A tryptophan, the second of an adjacent pair near the end of the chain, was the landmark of this site on the TraT protein from Morganellaceae. Around it lay a largely helical surface edged by loops. The binder was a helical miniprotein of 85 residues. All structures and binding outcomes described here were computer predictions, with nothing measured at the bench.

Target sequence: MLIFSISRHIMGHTISIQQQQKLNDIAKKSGHHCEFCGYESQNNSAIFRDNNPLNTQPNNLSVADPLCQAWRQLDTVTAEAGAIVYLPALNPEDVNHLQRAIVQALDSDDESYQKDAKALLNWLTSYEKPVQQIWGTSHPQAFGEAIKRITDDNRPTLLERWRYLALVLHPAQLKGKLAATTLETSTTWWGHLYRDYCSRN

Starting binder sequence: SKERREKLKEIFEKNTKSFSESNRSFAKFILKQLLRAIDKNSPQEFQNALDLLRVLIRRAKGEDEEAAKKLEEYLEALRDFMRED

Backbone model:
């Protein structure tokens, strides 16, 4: 389940060659599928599920796409990079699916398609206003800093209060991060994507 | 084939007619994205379109469960359409 969390940096820690190979193997074994939303991309990266790079147990290693990873490193997302919105109608993975589709359409050469994407983006970001009214800000980094300052005992209550909040990144932050799938270019790739989509129920 | 593309458009429009105005507009966007992915032979654009179809189906179940079932049938028709290529 995709939830807001913060980055974790261990001073002086470096990834060994053996650890990097293990991370690469996990990405390949998953077919570069994001654990949280199922999105397949060469730009997806291996992650530590607990955000602790010292915990290299196999059950702590996984793969995430850049959007889902931004939710997990909320303290690094500036006001210029994105906003928090109130979206009870969509679960977190669907918000990210929508954002990827919007960026794809904005990057197209079709003006009508671009116009539709702009309307969807404006609809999505219009929900920033309720967050500003209730919380005093919609800056993602401010919410990340709140997570850093809260005790472990109080964190579940804070996250429950945020259960309908979502992260929306500005389209420029996603440009170039929606790389091609790892699938072959043969006509059979359509069948593979379709079966993968159906199996993620 | 071009004939099959038009039939998919008709099926899609028929099965989304009962949705709210916002969901009908969303459905039209998804159809554009899906057809564009097919025309450009783009796996990434096709994946994005399928992901959005899941979002639409999920939202439609809250409005009209029968219509959402018909959209699931539309998803199966996409498999047949892709076999043509």
């Amino acid at each position: 389940m995709l939830i807001f969390s913060i980055s974790r940096h261990i001073m002086g820690h470096t990834i060994s060659i053996q650890q990097q190979q293990k991370l690469n193997d996990i990405a390949k074994k998953s077919g570069h599928h994001c654990e949280f939303c199922g999105y397949e991309s060469q730009n997806n990266s291996a992650i530590f599920r607990d955000n602790n790079p010292l915990n290299t147990q196999p059950n702590n290693l996984s793969v995430a796409d850049p959007l889902c990873q931004a939710w997990r490193q909320l303290d690094t997302v500036t006001a210029e990079a994105g906003a928090i919105v109130y979206l009870p109608a969509l679960n977190p993975e669907d918000v990210n699916h929508l954002q990827r589709a919007i960026v794809q359409a904005l990057d197209s050469d079709d003006e009508s398609y671009q116009k539709d994407a702009k309307a969807l983006l404006n609809w999505l970001t219009s929900y920033e206003k309720p967050v500003q009214q209730i919380w005093g800000t919609s800056h993602p980094q401010a919410f990340g800093e709140a997570i850093k300052r809260i005790t472990d005992d109080n964190r579940p209550t804070l996250l429950e209060r945020w259960r309908y909040l979502a992260l929306v990144l500005h389209p420029a932050q996603l440009k170039g991060k929606l790389a091609a799938t790892t699938l072959e270019t043969s006509t059979t790739w359509w069948g593979h994507l379709y079966r993968d989509y159906c199996s993620r129920n | 084939s071009k004939e099959r593309r038009e039939k998919l458009k008709e099926i899609f429009e028929k099965n989304t007619k009962s949705f709210s105005e916002s969901n009908r507009s969303f459905a039209k966007f998804i159809l554009k994205q899906l057809l564009r992915a097919i025309d450009k032979n783009s796996p990434q654009e096709f994946q994005n379109a399928l992901d959005l179809l899941r979002v639409l189906i999920r939202r439609a179940k809250g409005e009209d469960e029968e219509a959402a079932k018909k959209l699931e049938e539309y998803l199966e028709a996409l498999r047949d359409f892709m076999r043509e290529d």

In the starting model, the binder's second helix laid F29 against target A105, Y113, D116, A117 and L120. Its third helix ran past target H97 and Q104 and set F46 against the tryptophans, W189 and W190. Each candidate was made from the running best and compared with it.

Swapping in Q33L and E45K left the binder a weaker predicted partner for the target. Binder Q33 had hydrogen-bonded to target Y113, whereas leucine, with no polar group, only grazed that ring and nearby A101 and Q104. Binder K45 lay against target Q104 as the glutamate had. The lost hydrogen bond may have mattered, though the charge reversal could also have contributed. The starting design remained the running best.

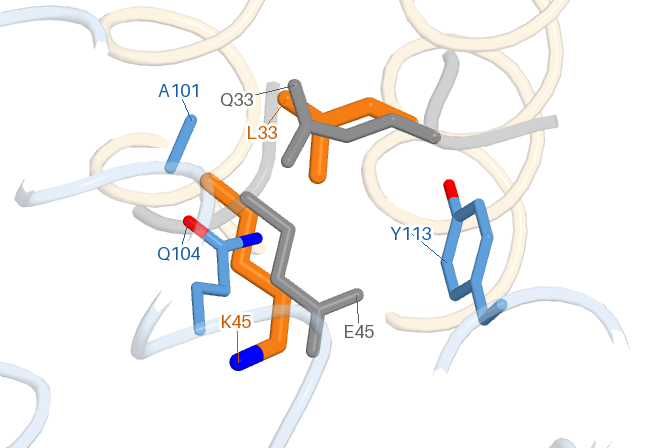
Q33L and E45K near target A101, Q104 and Y113, with old side chains in gray, new ones in orange and target residues in blue. Throughout, dashed lines are the polar contacts of just the one model drawn; only those that persist from model to model count as bonds in the text.

When F29Y and S42K were made, predicted binding went down sharply, and the model could not place the binder reliably. Binder F29 had filled a mostly nonpolar patch that included target A105, A117 and L120, where an added hydroxyl might have lacked room or a partner. Binder S42, in the loop before the third helix, had only brushed the target's tryptophans. Neither mutation was kept.

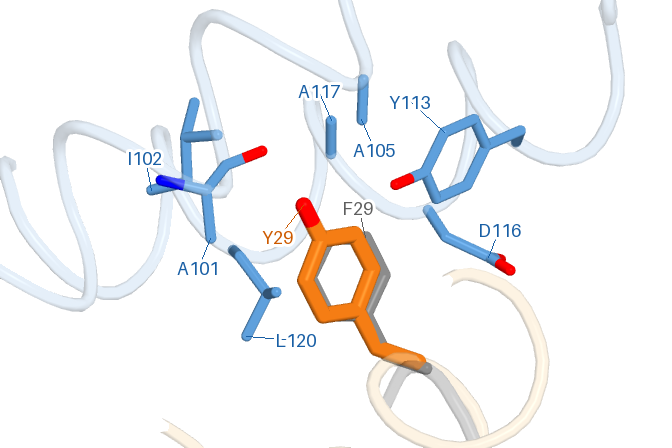
F29Y, laid onto the earlier design's pose, among target A105, Y113, A117 and L120.

Binding was evaluated for F29L and R79Q, which hurt it badly in the prediction and left no trustworthy arrangement of the complex. Leucine kept binder position 29 hydrophobic but offered less surface than the ring, while glutamine shortened the fourth-helix side chain that had rested on target Y194. Either loss could have counted, and both mutations were dropped.

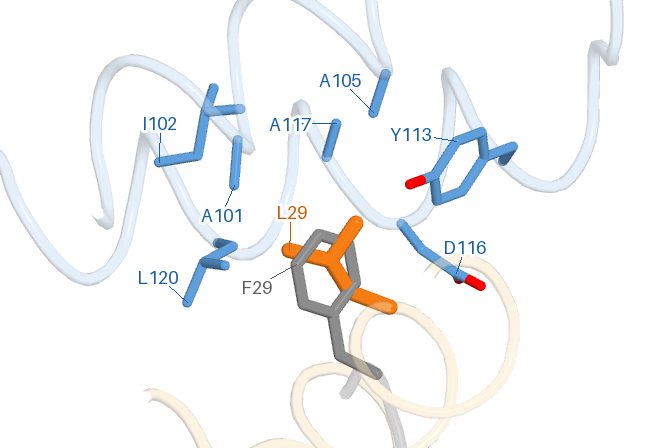
F29L with target A105, Y113, A117 and L120 around it.

According to the prediction, A37L and S42D made the binder far worse at holding the target, again without a dependable pose. Binder A37 and S42 had made only glancing contact with target W190, and S42 with W189 too. Added bulk or charge beside those rings might have been awkward, but such light contacts did not explain so large a drop. The pair was discarded.

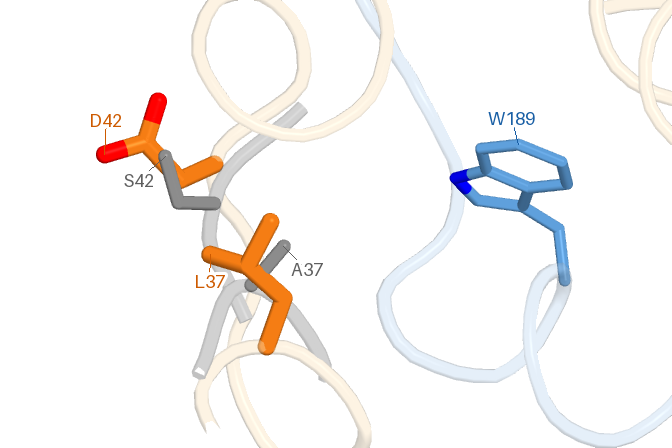
A37L and S42D near target W189.

I'd call N41D and F46L a predicted winner for binding the target. In the binder's loop, N41 had hydrogen-bonded to target W190, and the aspartate found no lasting partner in this model. Binder F46 had lain against target W189, W190 and L193, while leucine kept only W190. A smaller hydrophobic side chain may have fitted more easily among those bulky rings, but the thinner contacts gave no clear reason for the gain. This candidate became the running best.

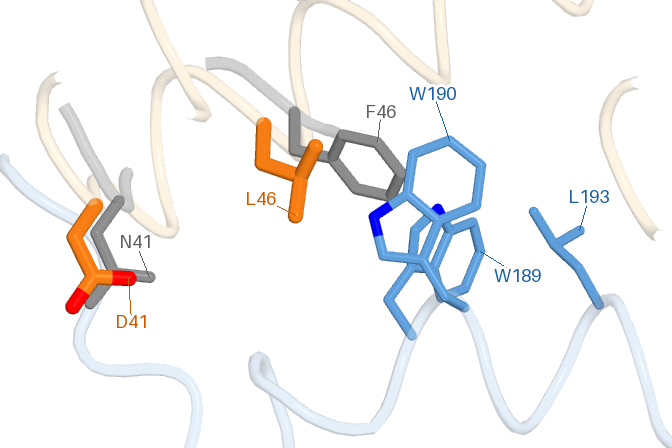
F46L and N41D beside target W189, W190 and L193.

Swapping in R58H and L75M produced a much weaker binder in the prediction, and the pose moved. Binder R58, on the third helix, had formed a salt bridge with target D94, which the shorter, mostly uncharged histidine scarcely reached. On the binder's fourth helix, M75 gained contact and a backbone hydrogen bond with target Y194. That apparently did not make up for the salt bridge, and the running best stood.

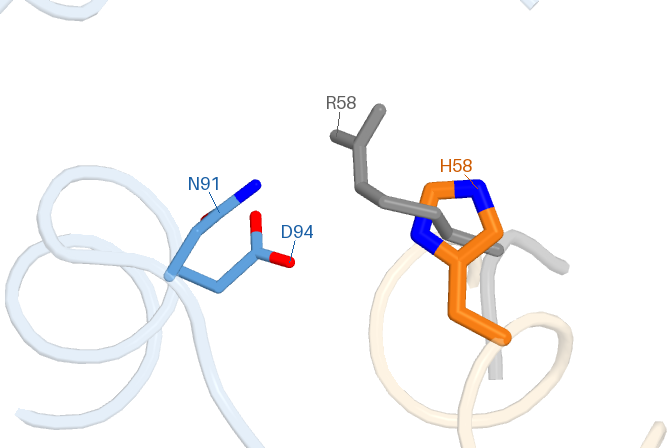
R58H beside target N91 and D94.

With N48E and R59L in the binder, predicted binding fell steeply, and no reliable complex emerged. Binder N48 had hydrogen-bonded to target Q104, and glutamate was longer, charged and unable to donate a hydrogen bond from its side chain. Binder R59 had leaned on target L90, which leucine may have been too short to reach. The two effects could not be separated, and neither mutation went forward.

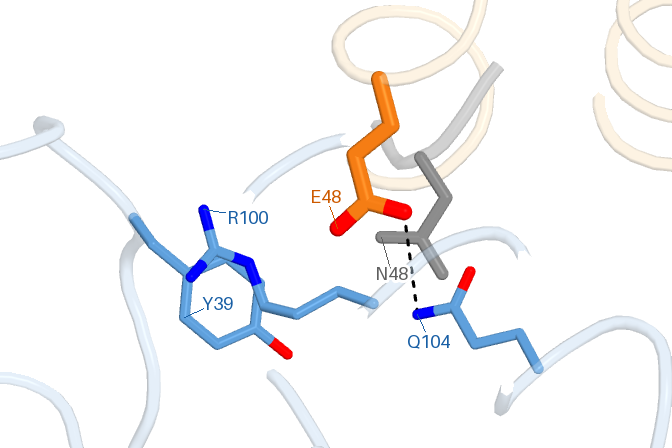
N48E near target Y39, R100 and Q104.

Binding was evaluated for D51Y and D85N, which helped it in the prediction. Binder D51, midway along the third helix, had rested on target H97. Tyrosine kept that contact, extended to target G38 and Y39, and hydrogen-bonded to the G38 backbone. The pose shifted, and binder N48 gained a hydrogen bond to target Y39. Since N85, at the binder's tip, only skimmed target W189, the long ring with its polar end seemed the likelier cause. Both mutations joined the running best.

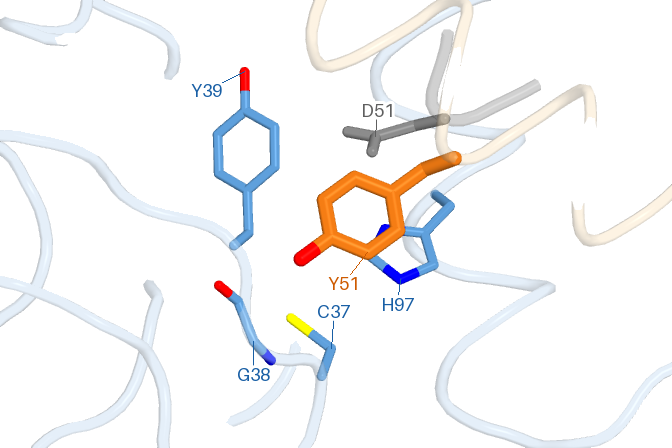
D51Y with target C37, G38, Y39 and H97.

According to the prediction, S42D and Q44R made the binder worse at holding the target. Binder R44 preserved the glutamine's hydrogen bond to the backbone of target L178 and added contact with T181, while binder D42 gave up the serine's faint touch on target T187. Elsewhere, binder N48 lost its hydrogen bond to target Y39, a possible source of the decline. The candidate was set aside.

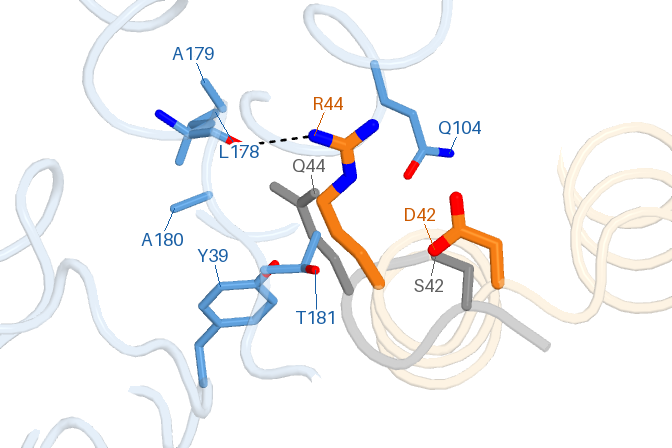
Q44R and S42D with target Y39, Q104 and the loop from L178 to T181.

I'd call N48W and L50F a heavy loser for predicted binding, with no credible pose to inspect. Binder N48 had linked target Y39 and Q104 through hydrogen bonds, and binder L50 had nestled against target W190. Large rings at these third-helix positions may have crowded the interface, and tryptophan could hardly have reproduced the amide's bonding. The running best was unchanged.

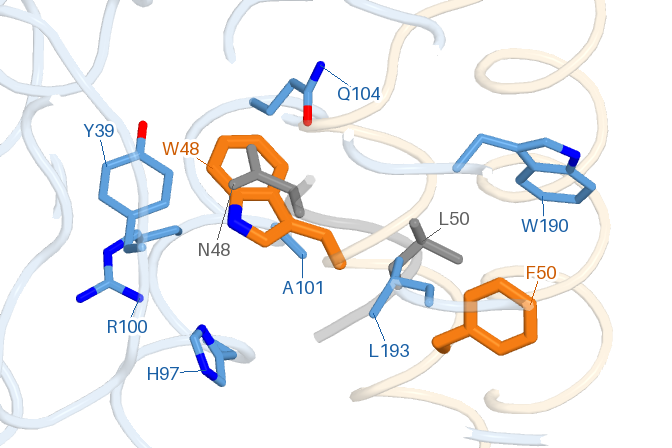
N48W and L50F with target Y39, Q104, W190 and L193.

Swapping in R54K and R59K left the binder a stronger predicted partner. Both mutations kept a positive charge on the third helix while slimming the side chain's end. Binder R54 had held no consistent contact in the running best, but lysine hydrogen-bonded to target N201. Binder K59 stayed in light contact with target L90 and W123. Binder Y51 also gained target Y197, and F29 gained A101, so the benefit may have been partly indirect. Both lysines were carried forward.

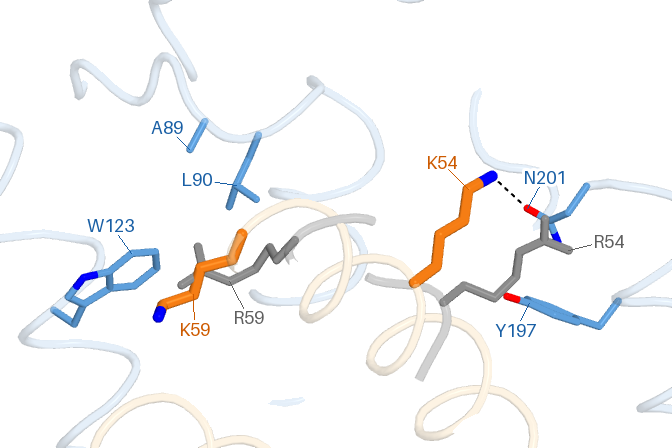
R54K and R59K with target L90, W123, Y197 and N201.

Once P43I and Q47Y were made, predicted binding dropped a long way. Binder P43, at the start of the third helix, had sat against target L183 and W189, whereas isoleucine made only slight contacts around W189. Binder Y47 still met target Y39 and E40 and reached L183, but lost the glutamine's hydrogen bond to the E40 backbone. Larger side chains seemed a poor exchange for the proline's fit and that bond, and they were not retained.

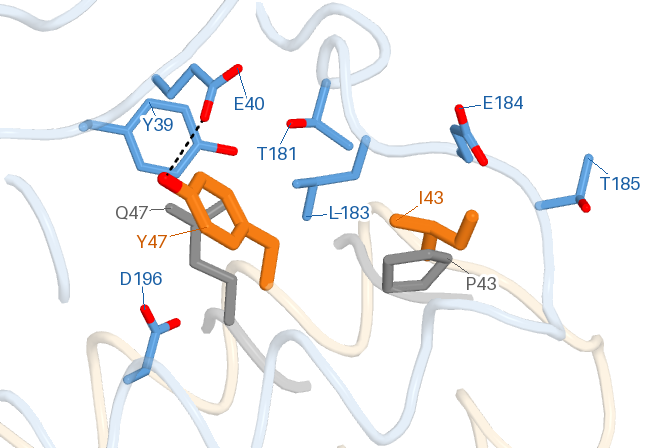
Q47Y and P43I near target Y39, E40, L183 and T185.

Binding was evaluated for F29D and E45F, which hurt it severely in the prediction and left the binder's placement uncertain. Aspartate at binder position 29 would have put a charge into the nonpolar patch, close to the like charge of target D116. Phenylalanine could not make the hydrogen bond that binder E45 had by then formed with target Y113. Both were plausible liabilities, and both were rejected.

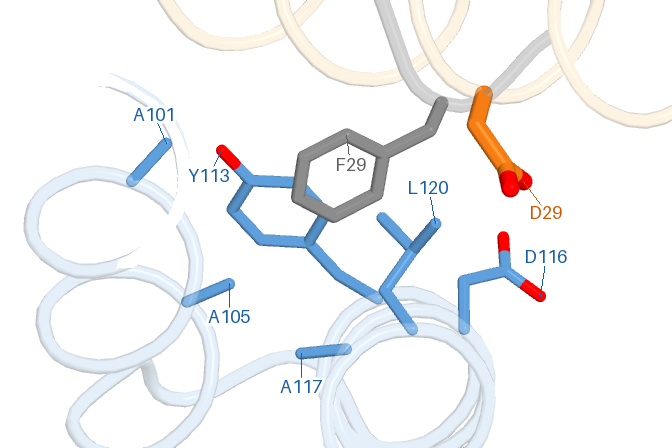
F29D, laid onto the earlier design's pose, among target A105, Y113, D116 and L120.

According to the prediction, F29M and K59G made the binder much worse at holding the target, and the pose shifted. Binder M29 kept target D116, A117 and L120 but lost A101, A105 and Y113, suggesting that a flexible chain could not cover the patch as the ring had. Glycine removed the light contacts of binder K59 with target L90 and W123 and may have loosened the helix. The running best stayed in place.

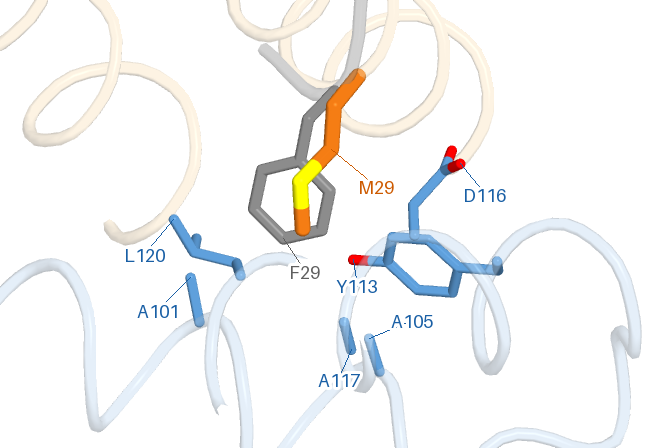
F29M among target A101, A105, Y113, D116, A117 and L120.

I'd call R4K and P43G a predicted loser for binding the target. On the binder's first helix, lysine lost the arginine's marginal contact with target W190. Binder G43 made a backbone-to-backbone hydrogen bond with target T185 but surrendered the proline's contacts with L183 and W189, and binder I38 came away from target W190. The proline's shape and rigidity may have been worth more than the new bond. Neither mutation was adopted.

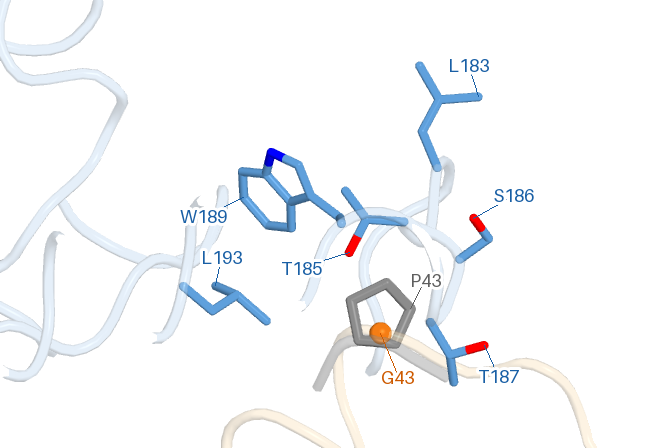
P43G near target L183, T185 and W189.

Swapping in G62Y and M82L gave a stronger binder in the prediction. Binder G62, far along the third helix, had made no stable contact, and tyrosine there reached target P88 and A89. On the fourth helix, L82 kept the methionine's contact with target W190 and added Y194. Binder Y51 also gained a hydrogen bond to target N201. Extra nonpolar coverage at either site could have accounted for the gain, and this became the running best.

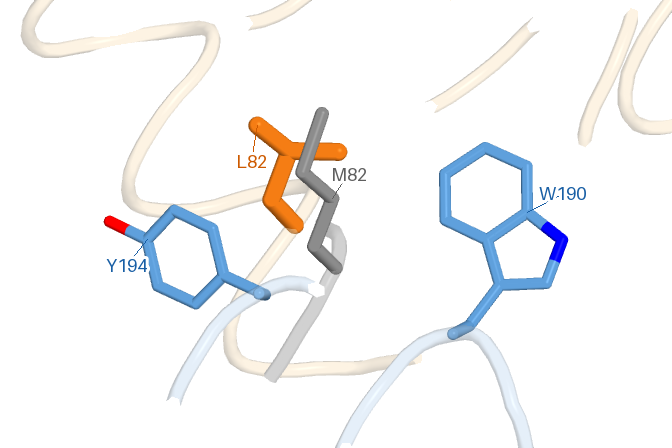
M82L beside target W190 and Y194.

When Q33Y and Q44R were made, predicted binding went down markedly. Binder Y33 left target Y113 for A101 and Q104, hydrogen-bonding to the latter. Binder R44 traded the glutamine's contacts with target Q104 and A180 for scattered, faint ones. Binder K32 also lost its hydrogen bond to target S112 and swapped its salt bridge from D116 to D110. The bulkier residues appeared to disturb neighboring contacts, and they were not kept.

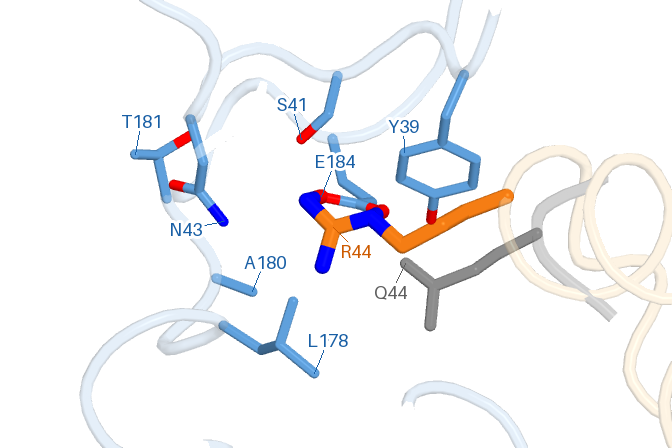
Q44R near target Y39, N43, L178, A180 and T181.

Binding was evaluated for E45M and Q47I, which hurt it greatly in the prediction. Binder M45 lost the glutamate's hydrogen bond to target Y113 and found no replacement. Binder I47 kept target L193 but lost Y39 and E40, including the backbone hydrogen bond. Although binder Q33 picked up a bond to target Y113, nonpolar side chains seemed ill suited to these polar partners. The running best held.

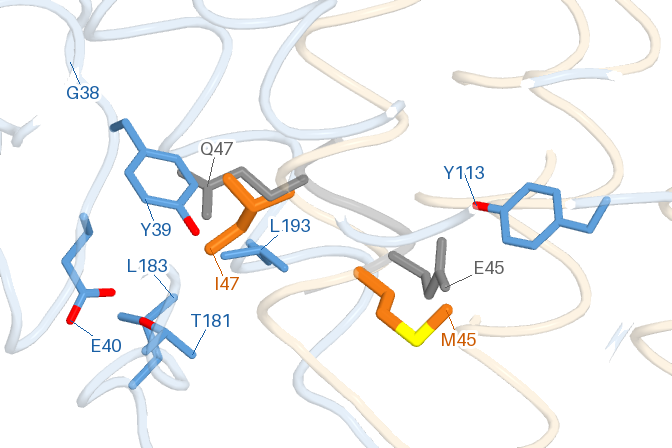
Q47I and E45M with target Y39, E40, Y113 and L193.

The best design overall was the candidate that introduced G62Y and M82L, which also carried N41D, F46L, D51Y, R54K, R59K and D85N. Its predicted binding was far better than that of the start, and its interface was modelled with confidence.

Final binder sequence: SKERREKLKEIFEKNTKSFSESNRSFAKFILKQLLRAIDKDSPQELQNALYLLKVLIRKAKYEDEEAAKKLEEYLEALRDFLREN

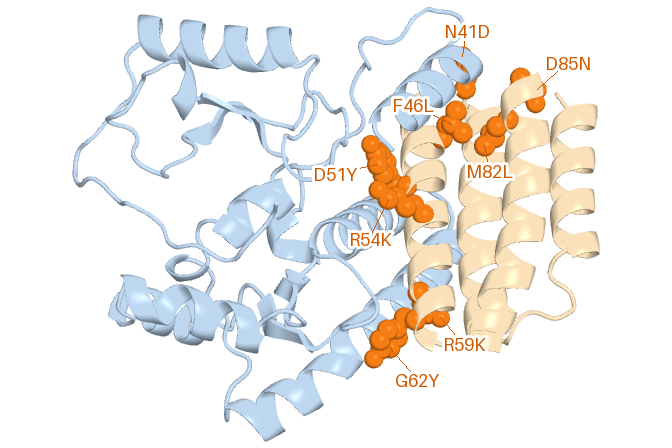
The whole final complex, with the target in pale blue, the binder in pale orange and side chains that differ from the start as orange spheres.

Because mutations came in pairs, the preferences at single positions remained inferences. The predictions favored phenylalanine at binder position 29, spanning target A101, A105, Y113, A117 and L120, and every candidate that replaced it fared far worse. They favored leucines at binder 46, 50 and 82 against the target's aromatic cluster of W189, W190, Y194 and Y197, with binder P43 beside it. Tyrosines suited binder 51, reaching the target's G38 loop, and binder 62, against target P88 and A89.

Around these, the favored design used polar side chains of matching reach. Binder Q33 and E45 met target Y113, binder Q47 bonded to the backbone of target E40, and binder N48 linked target Y39 and Q104. Binder K32, R36 and R58 paired with target D116, D109 and D94, respectively, while lysines at binder 54 and 59 met target N201 and W123. The predictions argued against removing those hydrogen bonds and salt bridges, against charge at binder 42 or arginine at 44, and against extra bulk at binder 33, 47 and 48.